The target is the bacterial ribonuclease VapC.

Target sequence: MMATWLVDTNVWLALLEERHAFHRTTVAWWNALHMDDRVLFCRSTQQSFLRLRTTDALTMAYGLEPDTNATAWQAYQTLRKDERIELVDEPVTLEAEWKALAAVGMASPKLWMDAYLAAFAIAGSFRLVTIDKAFKQFKRLNLLLLQ

Starting minibinder sequence: QERRRRRKERIAELIALLRQAMALLEQIREAREGGAMTEEAEELAQMLARIVMDLFEYLFADEADDDFIDRFYRRLRRIQRRIERLRRAQ

Backbone model:
Amino acid sequence: MMATWLVDTNVWLALLEERHAFHRTTVAWWNALHMDDRVLFCRSTQQSFLRLRTTDALTMAYGLEPDTNATAWQAYQTLRKDERIELVDEPVTLEAEWKALAAVGMASPKLWMDAYLAAFAIAGSFRLVTIDKAFKQFKRLNLLLLQ
Amino acid sequence: QERRRRRKERIAELIALLRQAMALLEQIREAREGGAMTEEAEELAQMLARIVMDLFEYLFADEADDDFIDRFYRRLRRIQRRIERLRRAQ
């Protein structure tokens, strides 16, 4: 019953922003976690989280001023106070999984980003939690899609 | 340089329209006198939240692409029409 969760950046945002349409669903997921669960950042989602909170375009959509870089780091560190939340390195087999998912015969910059996170979860045997329906395309992915 | 400036302006307009749509939905949700309207308003709020995240990923992953921006405008316009119908139906 213990799970290791790789958390997509959109879920981190929804968890912290009460005005986010997925806030209540995300909080419900968070509150249902077991004490022995692991909840992961990777370098990619850490970067996306910090960039999201400091971006004018996105914070303006929620009617907020963007964080300073220092304030965004404080938000990240506040999350990390929960001992279940950790930053993990890339699994050894990530590149092979990423290539298998994304090196297709069409041009899709977004696929490179989505497939990276999916490959990370597959290679590490993690469950990915996200609000992005695009992750349904990855059949080997252990996915929780928040609704 | 002029092309890049125009794309930034189009993205800023898109964000402003997203904020307006989200504010209108919040006003509808605060009214709460139509129960079925609350459920559709929640669906539309979720669709807007997804558009916000998609736009963010576009801004960080891709160079400005006029076709992608046009698709965002079309998605948003369809949602705005549904919001307006909800607002009128109260």
């Amino acid at each position: 019953m213990m799970a290791t969760w790789l958390v997509d950046t959109n879920v981190w945002l929804a968890l912290l922003e009460e005005r986010h349409a997925f806030h209540r669903t995300t909080v419900a997921w968070w509150n249902a976690l077991h004490m022995d669960d692991r909840v992961l950042f990777c370098r990619s989602t850490q970067q996306s989280f910090l960039r999201l909170r400091t971006t004018d375009a996105l914070t303006m959509a929620y009617g907020l001023e963007p964080d300073t870089n220092a304030t965004a780091w404080q938000a990240y560190q506040t999350l990390r106070k929960d001992e279940r939340i950790e930053l993990v390195d890339e699994p050894v087999t990530l590149e092979a999984e990423w290539k298998a998912l994304a090196a297709v015969g069409m041009a899709s910059p977004k696929l490179w980003m989505d497939a990276y996170l999916a490959a990370f979860a597959i290679a590490g045997s993690f469950r990915l939690v996200t609000i992005d329906k695009a992750f349904k395309q990855f059949k080997r992915l252990n996915l929780l899609l928040l609704q | 340089q002029e092309r890049r400036r125009r794309r930034k302006e189009r993205i800023a307009e898109l964000i402003a329209l997203l904020r307006q749509a989200m504010a209108l939905l919040e006003q509808i949700r605060e009214a709460r006198e139509g129960g079925a309207m609350t459920e559709e308003a929640e669906e539309l709020a979720q669709m807007l939240a997804r558009i916000v995240m998609d736009l963010f990923e576009y801004l960080f992953a891709d160079e400005a692409d006029d076709d992608f921006i046009d698709r965002f405008y079309r998605r948003l316009r369809r949602i705005q029409r549904r919001i307006e119908r909800l607002r009128r139906a109260q």

All structures and binding outcomes here are computed predictions, not laboratory measurements.

## Variant 1

Predicted binding of the target deteriorates after the binder replacements A49R + E57L + F60L, all in helix 2. Neither design can be placed reliably on VapC, so contacts cannot explain the difference. The starting design remains the current lead.

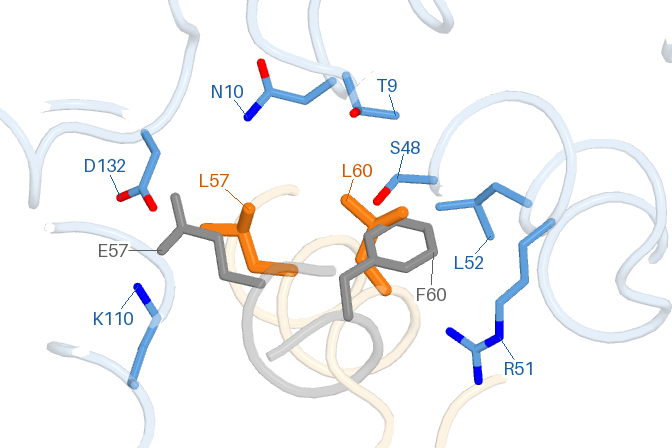
F60L and E57L near target R51 and K110, with the old binder laid onto the new pose (old side chains gray, new orange, target residues blue). Only one of the repeated predictions is pictured each time, with dashes for its possible hydrogen bonds; the text goes by what most predictions agree on, which may be fewer bonds.

## Variant 2

The modelled grip of the F60M variant on the target tightens. The binder now has a credible placement, with its M60 resting against target R51. Flexible methionine may fit here better than a rigid ring. This variant becomes the current lead.

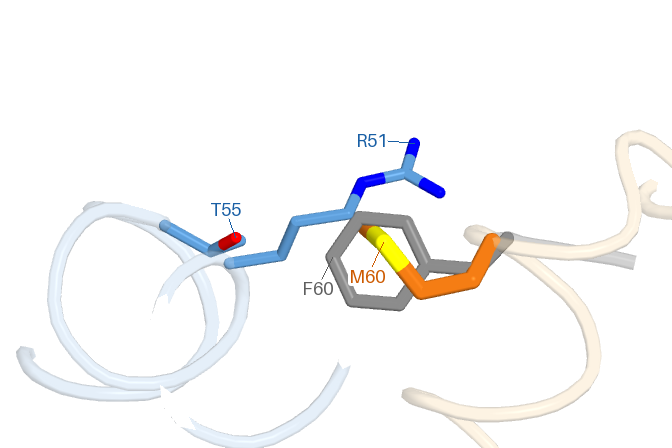
F60M beside target R51 and T55.

## Variant 3

The binder is modified through R50Y + F56L + Y58A, and its predicted affinity falls sharply. In the current lead, binder R50 touches target F22, F56 meets target S48, R51, L52 and L58, and Y58 has no steady partner. The variant has no reliable placement, and no single replacement can be blamed.

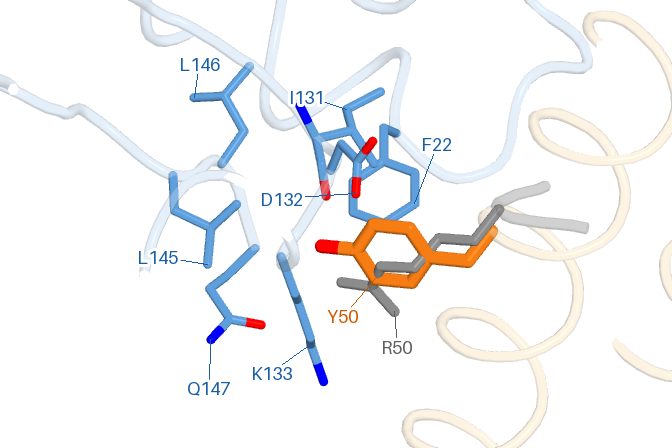
R50Y near target F22, I131 and K133, with the variant laid onto the earlier pose.

## Variant 4

Variant L55Q is predicted to be strongly affinity-lowering. Binder L55, in helix 2, lies against target L58, whereas glutamine leaves the binding arrangement uncertain. A polar amide is probably a poor substitute in this hydrophobic pairing.

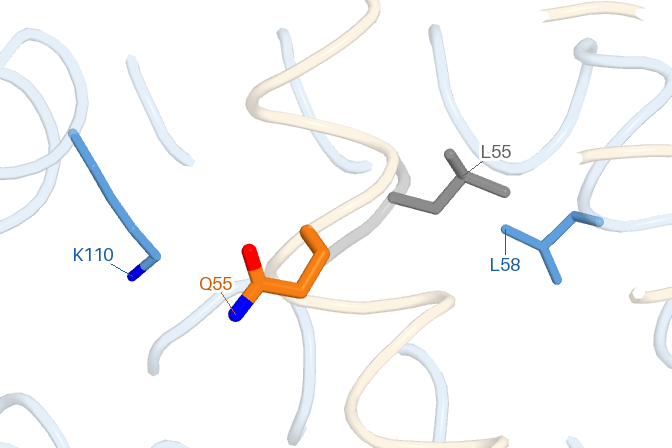
L55Q with target L58 and K110.

## Variant 5

Q46K + R50Y on the binder sends predicted binding far above the current lead. Binder K46 keeps the glutamine's contact with target F22 and adds A21. Binder R50 sat close to the similarly charged target K133, while Y50 rests against that lysine, F22 and I131. Replacing repulsion with aromatic packing plausibly helps, though neither replacement is tested alone. Both are carried forward.

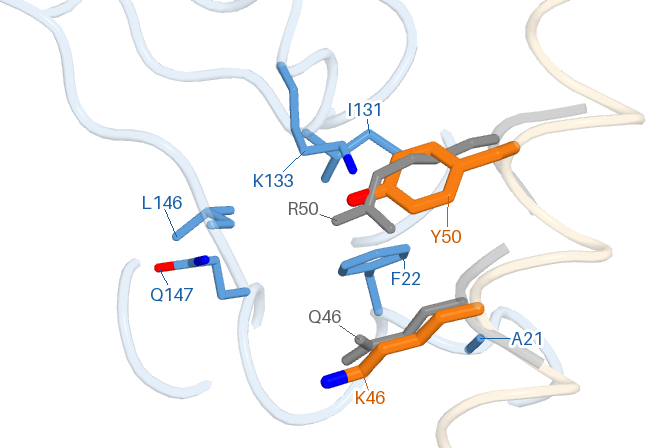
R50Y and Q46K near target A21, F22, I131 and K133.

## Variant 6

Introducing E42D + K46E into helix 2 greatly decreases predicted affinity. Binder E42 forms a salt bridge with target R24, which the shorter aspartate apparently cannot reach. Binder position 46 reverses its charge, keeping target F22 but losing A21. Either loss could matter, and the pair is dropped.

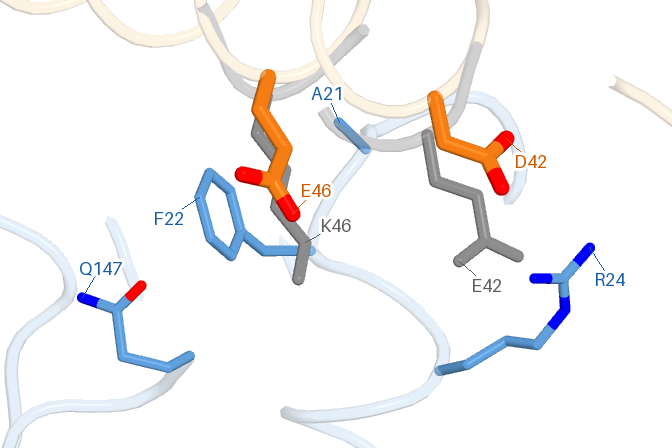
K46E and E42D near target A21, F22 and R24.

## Variant 7

Computed binding after R19E + F56L deteriorates. Binder R19, in helix 1, hydrogen-bonds to the backbone of target M60, whereas E19 only touches target A61. Binder L56 keeps the phenylalanine's contacts with target L52 and L58 and adds A57. The lost hydrogen bond is one possible cause, but the effects are not separated. Neither replacement is kept.

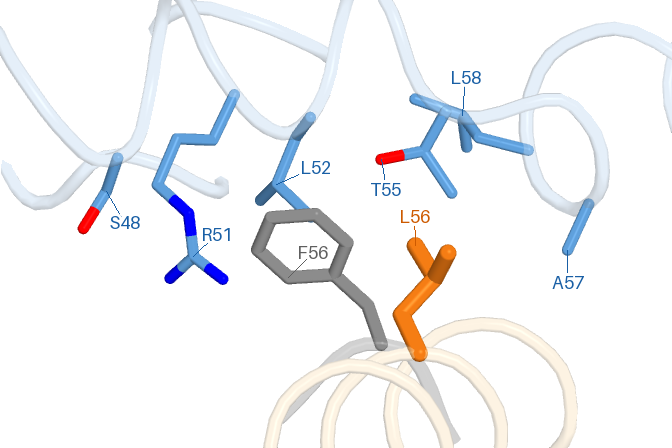
F56L among target L52, A57 and L58.

## Variant 8

The predicted grip of the A49Q variant neither tightens nor loosens appreciably. Binder A49 touches only target F22. Glutamine also reaches target H20, A21 and Y62, forming a hydrogen bond with the tyrosine. The cost of stripping water from the amide may offset these gains, so more contact need not mean a better design. The current lead keeps alanine.

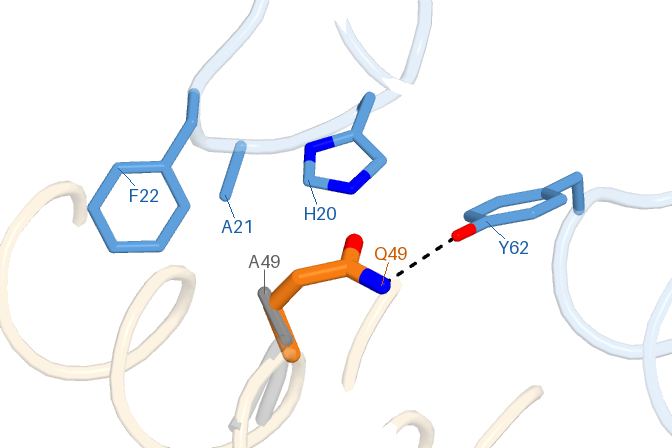
A49Q with target H20, A21, F22 and Y62.

## Variant 9

With E42R + A49L + F56Y, the binder's expected affinity falls steeply. The original residues supply the salt bridge to target R24, a contact with F22, and packing against target L52 and L58, respectively. Arginine could repel R24 and the larger side chains could crowd their sites, but the variant gives no dependable complex in which to check this.

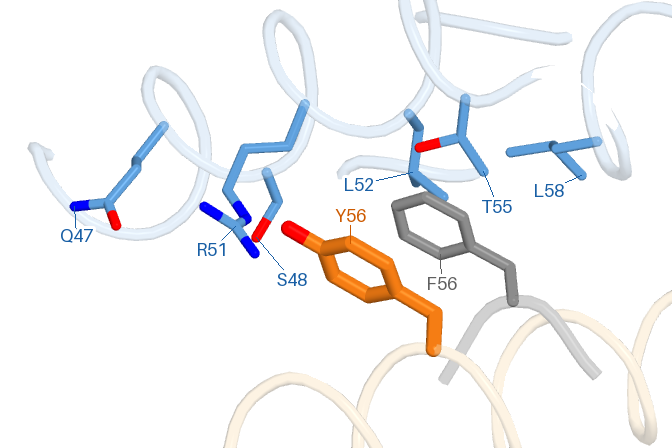
F56Y near target S48, R51, L52 and L58.

## Variant 10

Variant I15V + V52L + A61M is predicted to be affinity-enhancing. In helix 1, binder position 15 now touches target M60 and A61 as well as A57. In helix 2, binder L52 adds target A61 to its Y62 contact, and binder M61 reaches target M113, where alanine had no steady partner.

Broader hydrophobic packing probably accounts for the joint gain, which comes even though binder R19 loses its hydrogen bond to the target backbone. All three replacements enter the current lead.

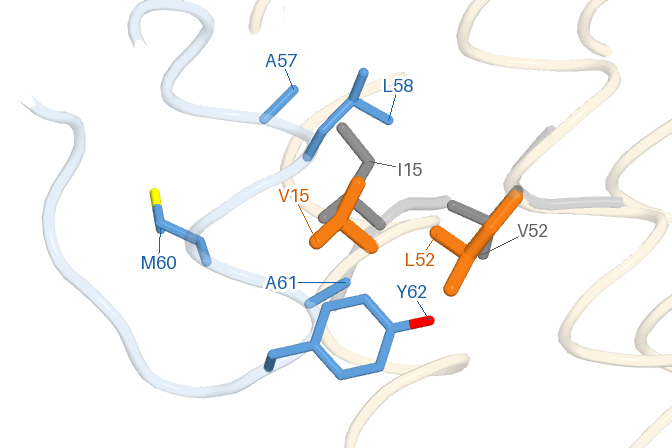
I15V and V52L against target A57, M60, A61 and Y62.

## Variant 11

A16M + Y58A on the binder moves predicted binding up from the current lead. Binder M16 reaches from helix 1 to target M60, a contact alanine lacked. Binder position 58 has no steady partner before or after, while binder L52 gains target L58. The methionine offers the more direct explanation, though removing tyrosine could help indirectly. Both are kept.

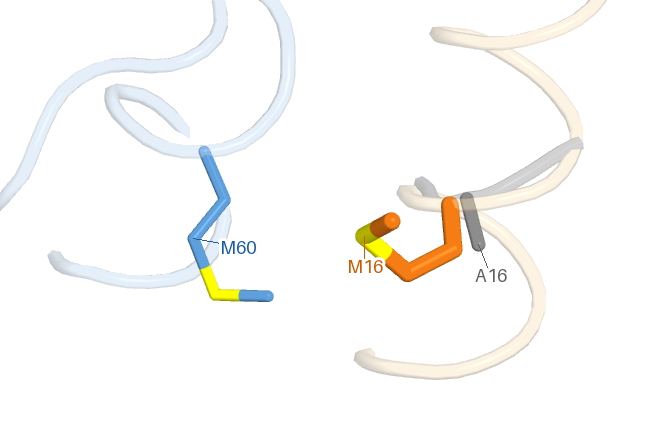
A16M beside target M60.

## Variant 12

Introducing Y50L + M60D decreases computed affinity. Binder L50 still touches target F22 and also meets I131, while binder D60 exchanges methionine's packing against target R51 for a salt bridge. Elsewhere, binder V15 loses target A61 and binder F56 loses target S48. The new charge pair seemingly does not make up for the other changes, and the current lead stands.

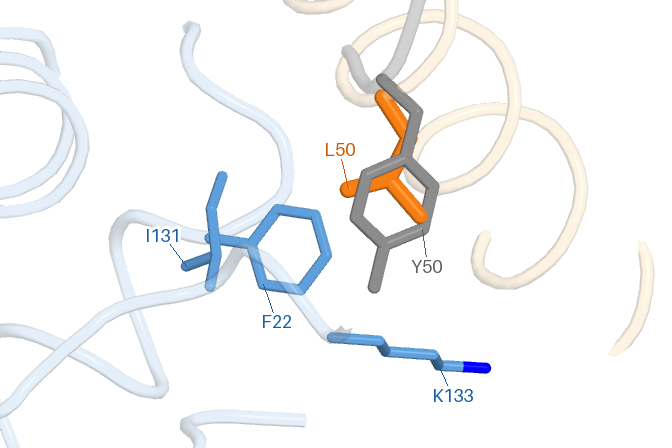
Y50L with target F22, I131 and K133.

## Variant 13

Predicted binding after K46Y + M53A deteriorates badly. In the current lead, binder K46 touches target F22, and M53 nestles against target N10, I131 and D132. The variant cannot be positioned with confidence. Alanine may leave a hollow where methionine sat, or tyrosine may fit poorly at position 46.

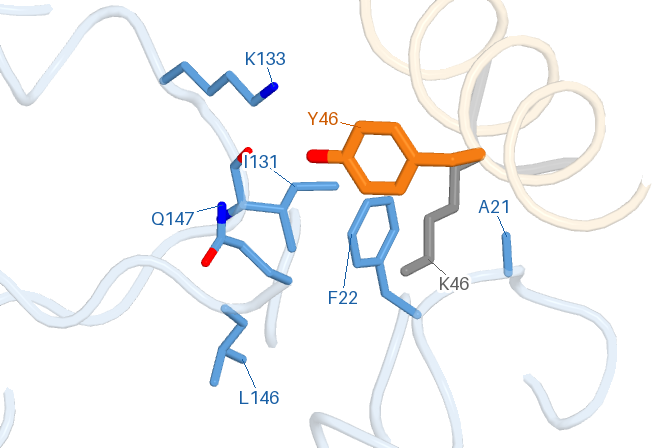
K46Y near target A21 and F22, with the variant laid onto the earlier pose.

## Variant 14

The modelled grip of the M22I + I28A + A49Q variant loosens greatly. Binder M22, in helix 1, covers target A61 and Y62, but isoleucine retains only A61. Binder Q49 hydrogen-bonds to target H20 and Y62, while binder L52 loses its Y62 contact. Binder position 28 has no steady partner in either form.

A49Q alone was roughly neutral on an earlier lead, which points to the helix 1 replacements or to the combination. Lost packing around target Y62 is a plausible cause.

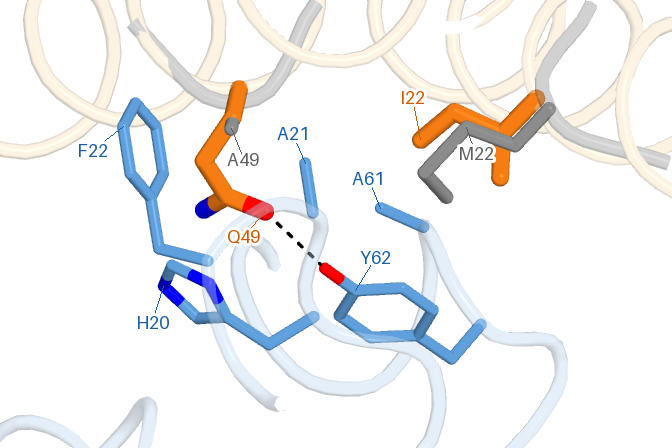
A49Q and M22I near target H20, F22, A61 and Y62.

## Variant 15

The binder is modified through R19A + L55Q, and its predicted affinity falls a long way. Binder R19 lies against target A61 and G63, whereas alanine only grazes target M60 and A61. Binder Q55 loses leucine's contact with target L58. L55Q was already very costly alone, so it could explain much of this decline.

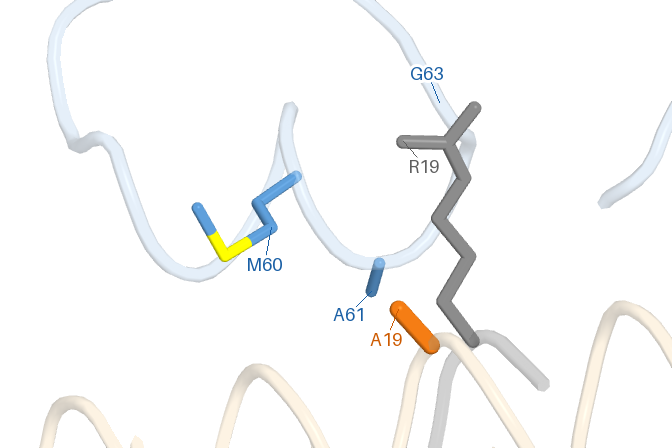
R19A near target M60, A61 and G63.

## Variant 16

Variant F56L + L59I is computed to be affinity-enhancing. Binder L56 keeps target L52 and L58 and trades S48 for A57, while position 59 only brushes the target before and after. Binder M60 gains packing with target L52 and a backbone hydrogen bond to R51, and binder Y50 regains target K133.

The smaller residue at 56 may let helix 2 settle more closely. However, F56L also appeared in two unfavorable combinations, so it cannot be credited alone. Both replacements are kept.

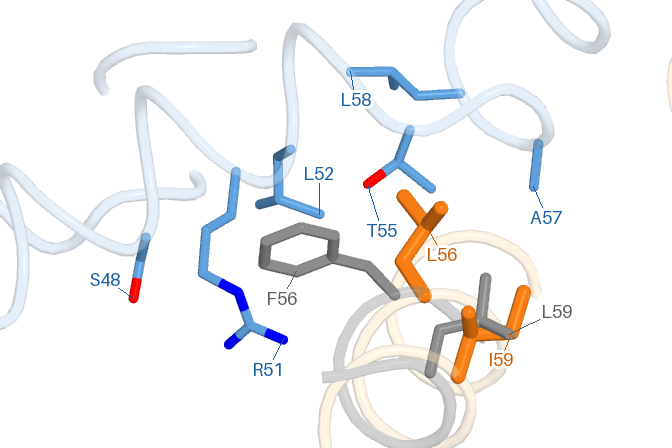
F56L and L59I near target R51, L52, A57 and L58.

## What the target wants

Variant 16 is the best design overall, with predicted binding far above the start. It carries I15V + A16M + Q46K + R50Y + V52L + F56L + Y58A + L59I + F60M + A61M.

Final sequence: QERRRRRKERIAELVMLLRQAMALLEQIREAREGGAMTEEAEELAKMLAYILMDLLEAIMMDEADDDFIDRFYRRLRRIQRRIERLRRAQ

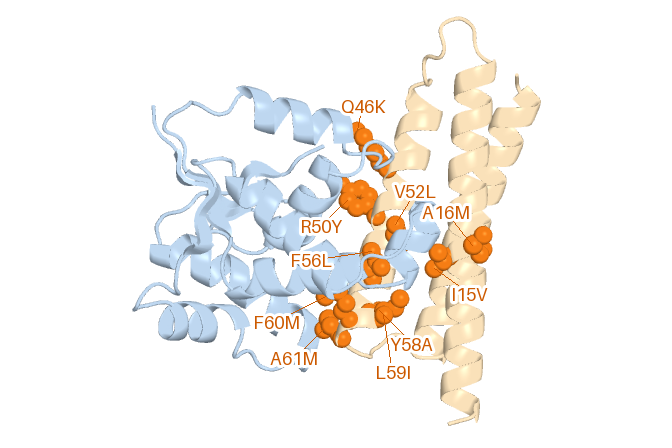
The final complex, with the target pale blue, the binder pale orange and side chains that differ from the start as orange spheres.

The predictions favor a largely hydrophobic face spanning two binder helices. Nonpolar V15, M16, M22 and L52 on the binder cover target A57, M60, A61 and Y62, with binder R19 alongside. Binder L56 fits against target L52, A57 and L58.

Around target F22, the favored binder residues are lysine at 46, a small alanine at 49 (glutamine brings no clear gain), and an uncharged aromatic at 50 that also meets target I131 and K133. Flexible methionines suit binder position 53, against target N10 and D132, position 60, against target S48, R51 and L52, and position 61, against target P109 and M113. Binder E57 forms a salt bridge with target K110, though it also lies near the like-charged D114.

The clearest thing to avoid is polar glutamine in place of binder L55. With less certainty, because the replacements came in groups, the predictions also disfavor shortening or reversing the charge of binder E42, placing acids at 19, 46 or 60, and giving up M22 or M53. Extra hydrogen bonds or salt bridges do not guarantee better predicted binding, especially when packing is lost along the way.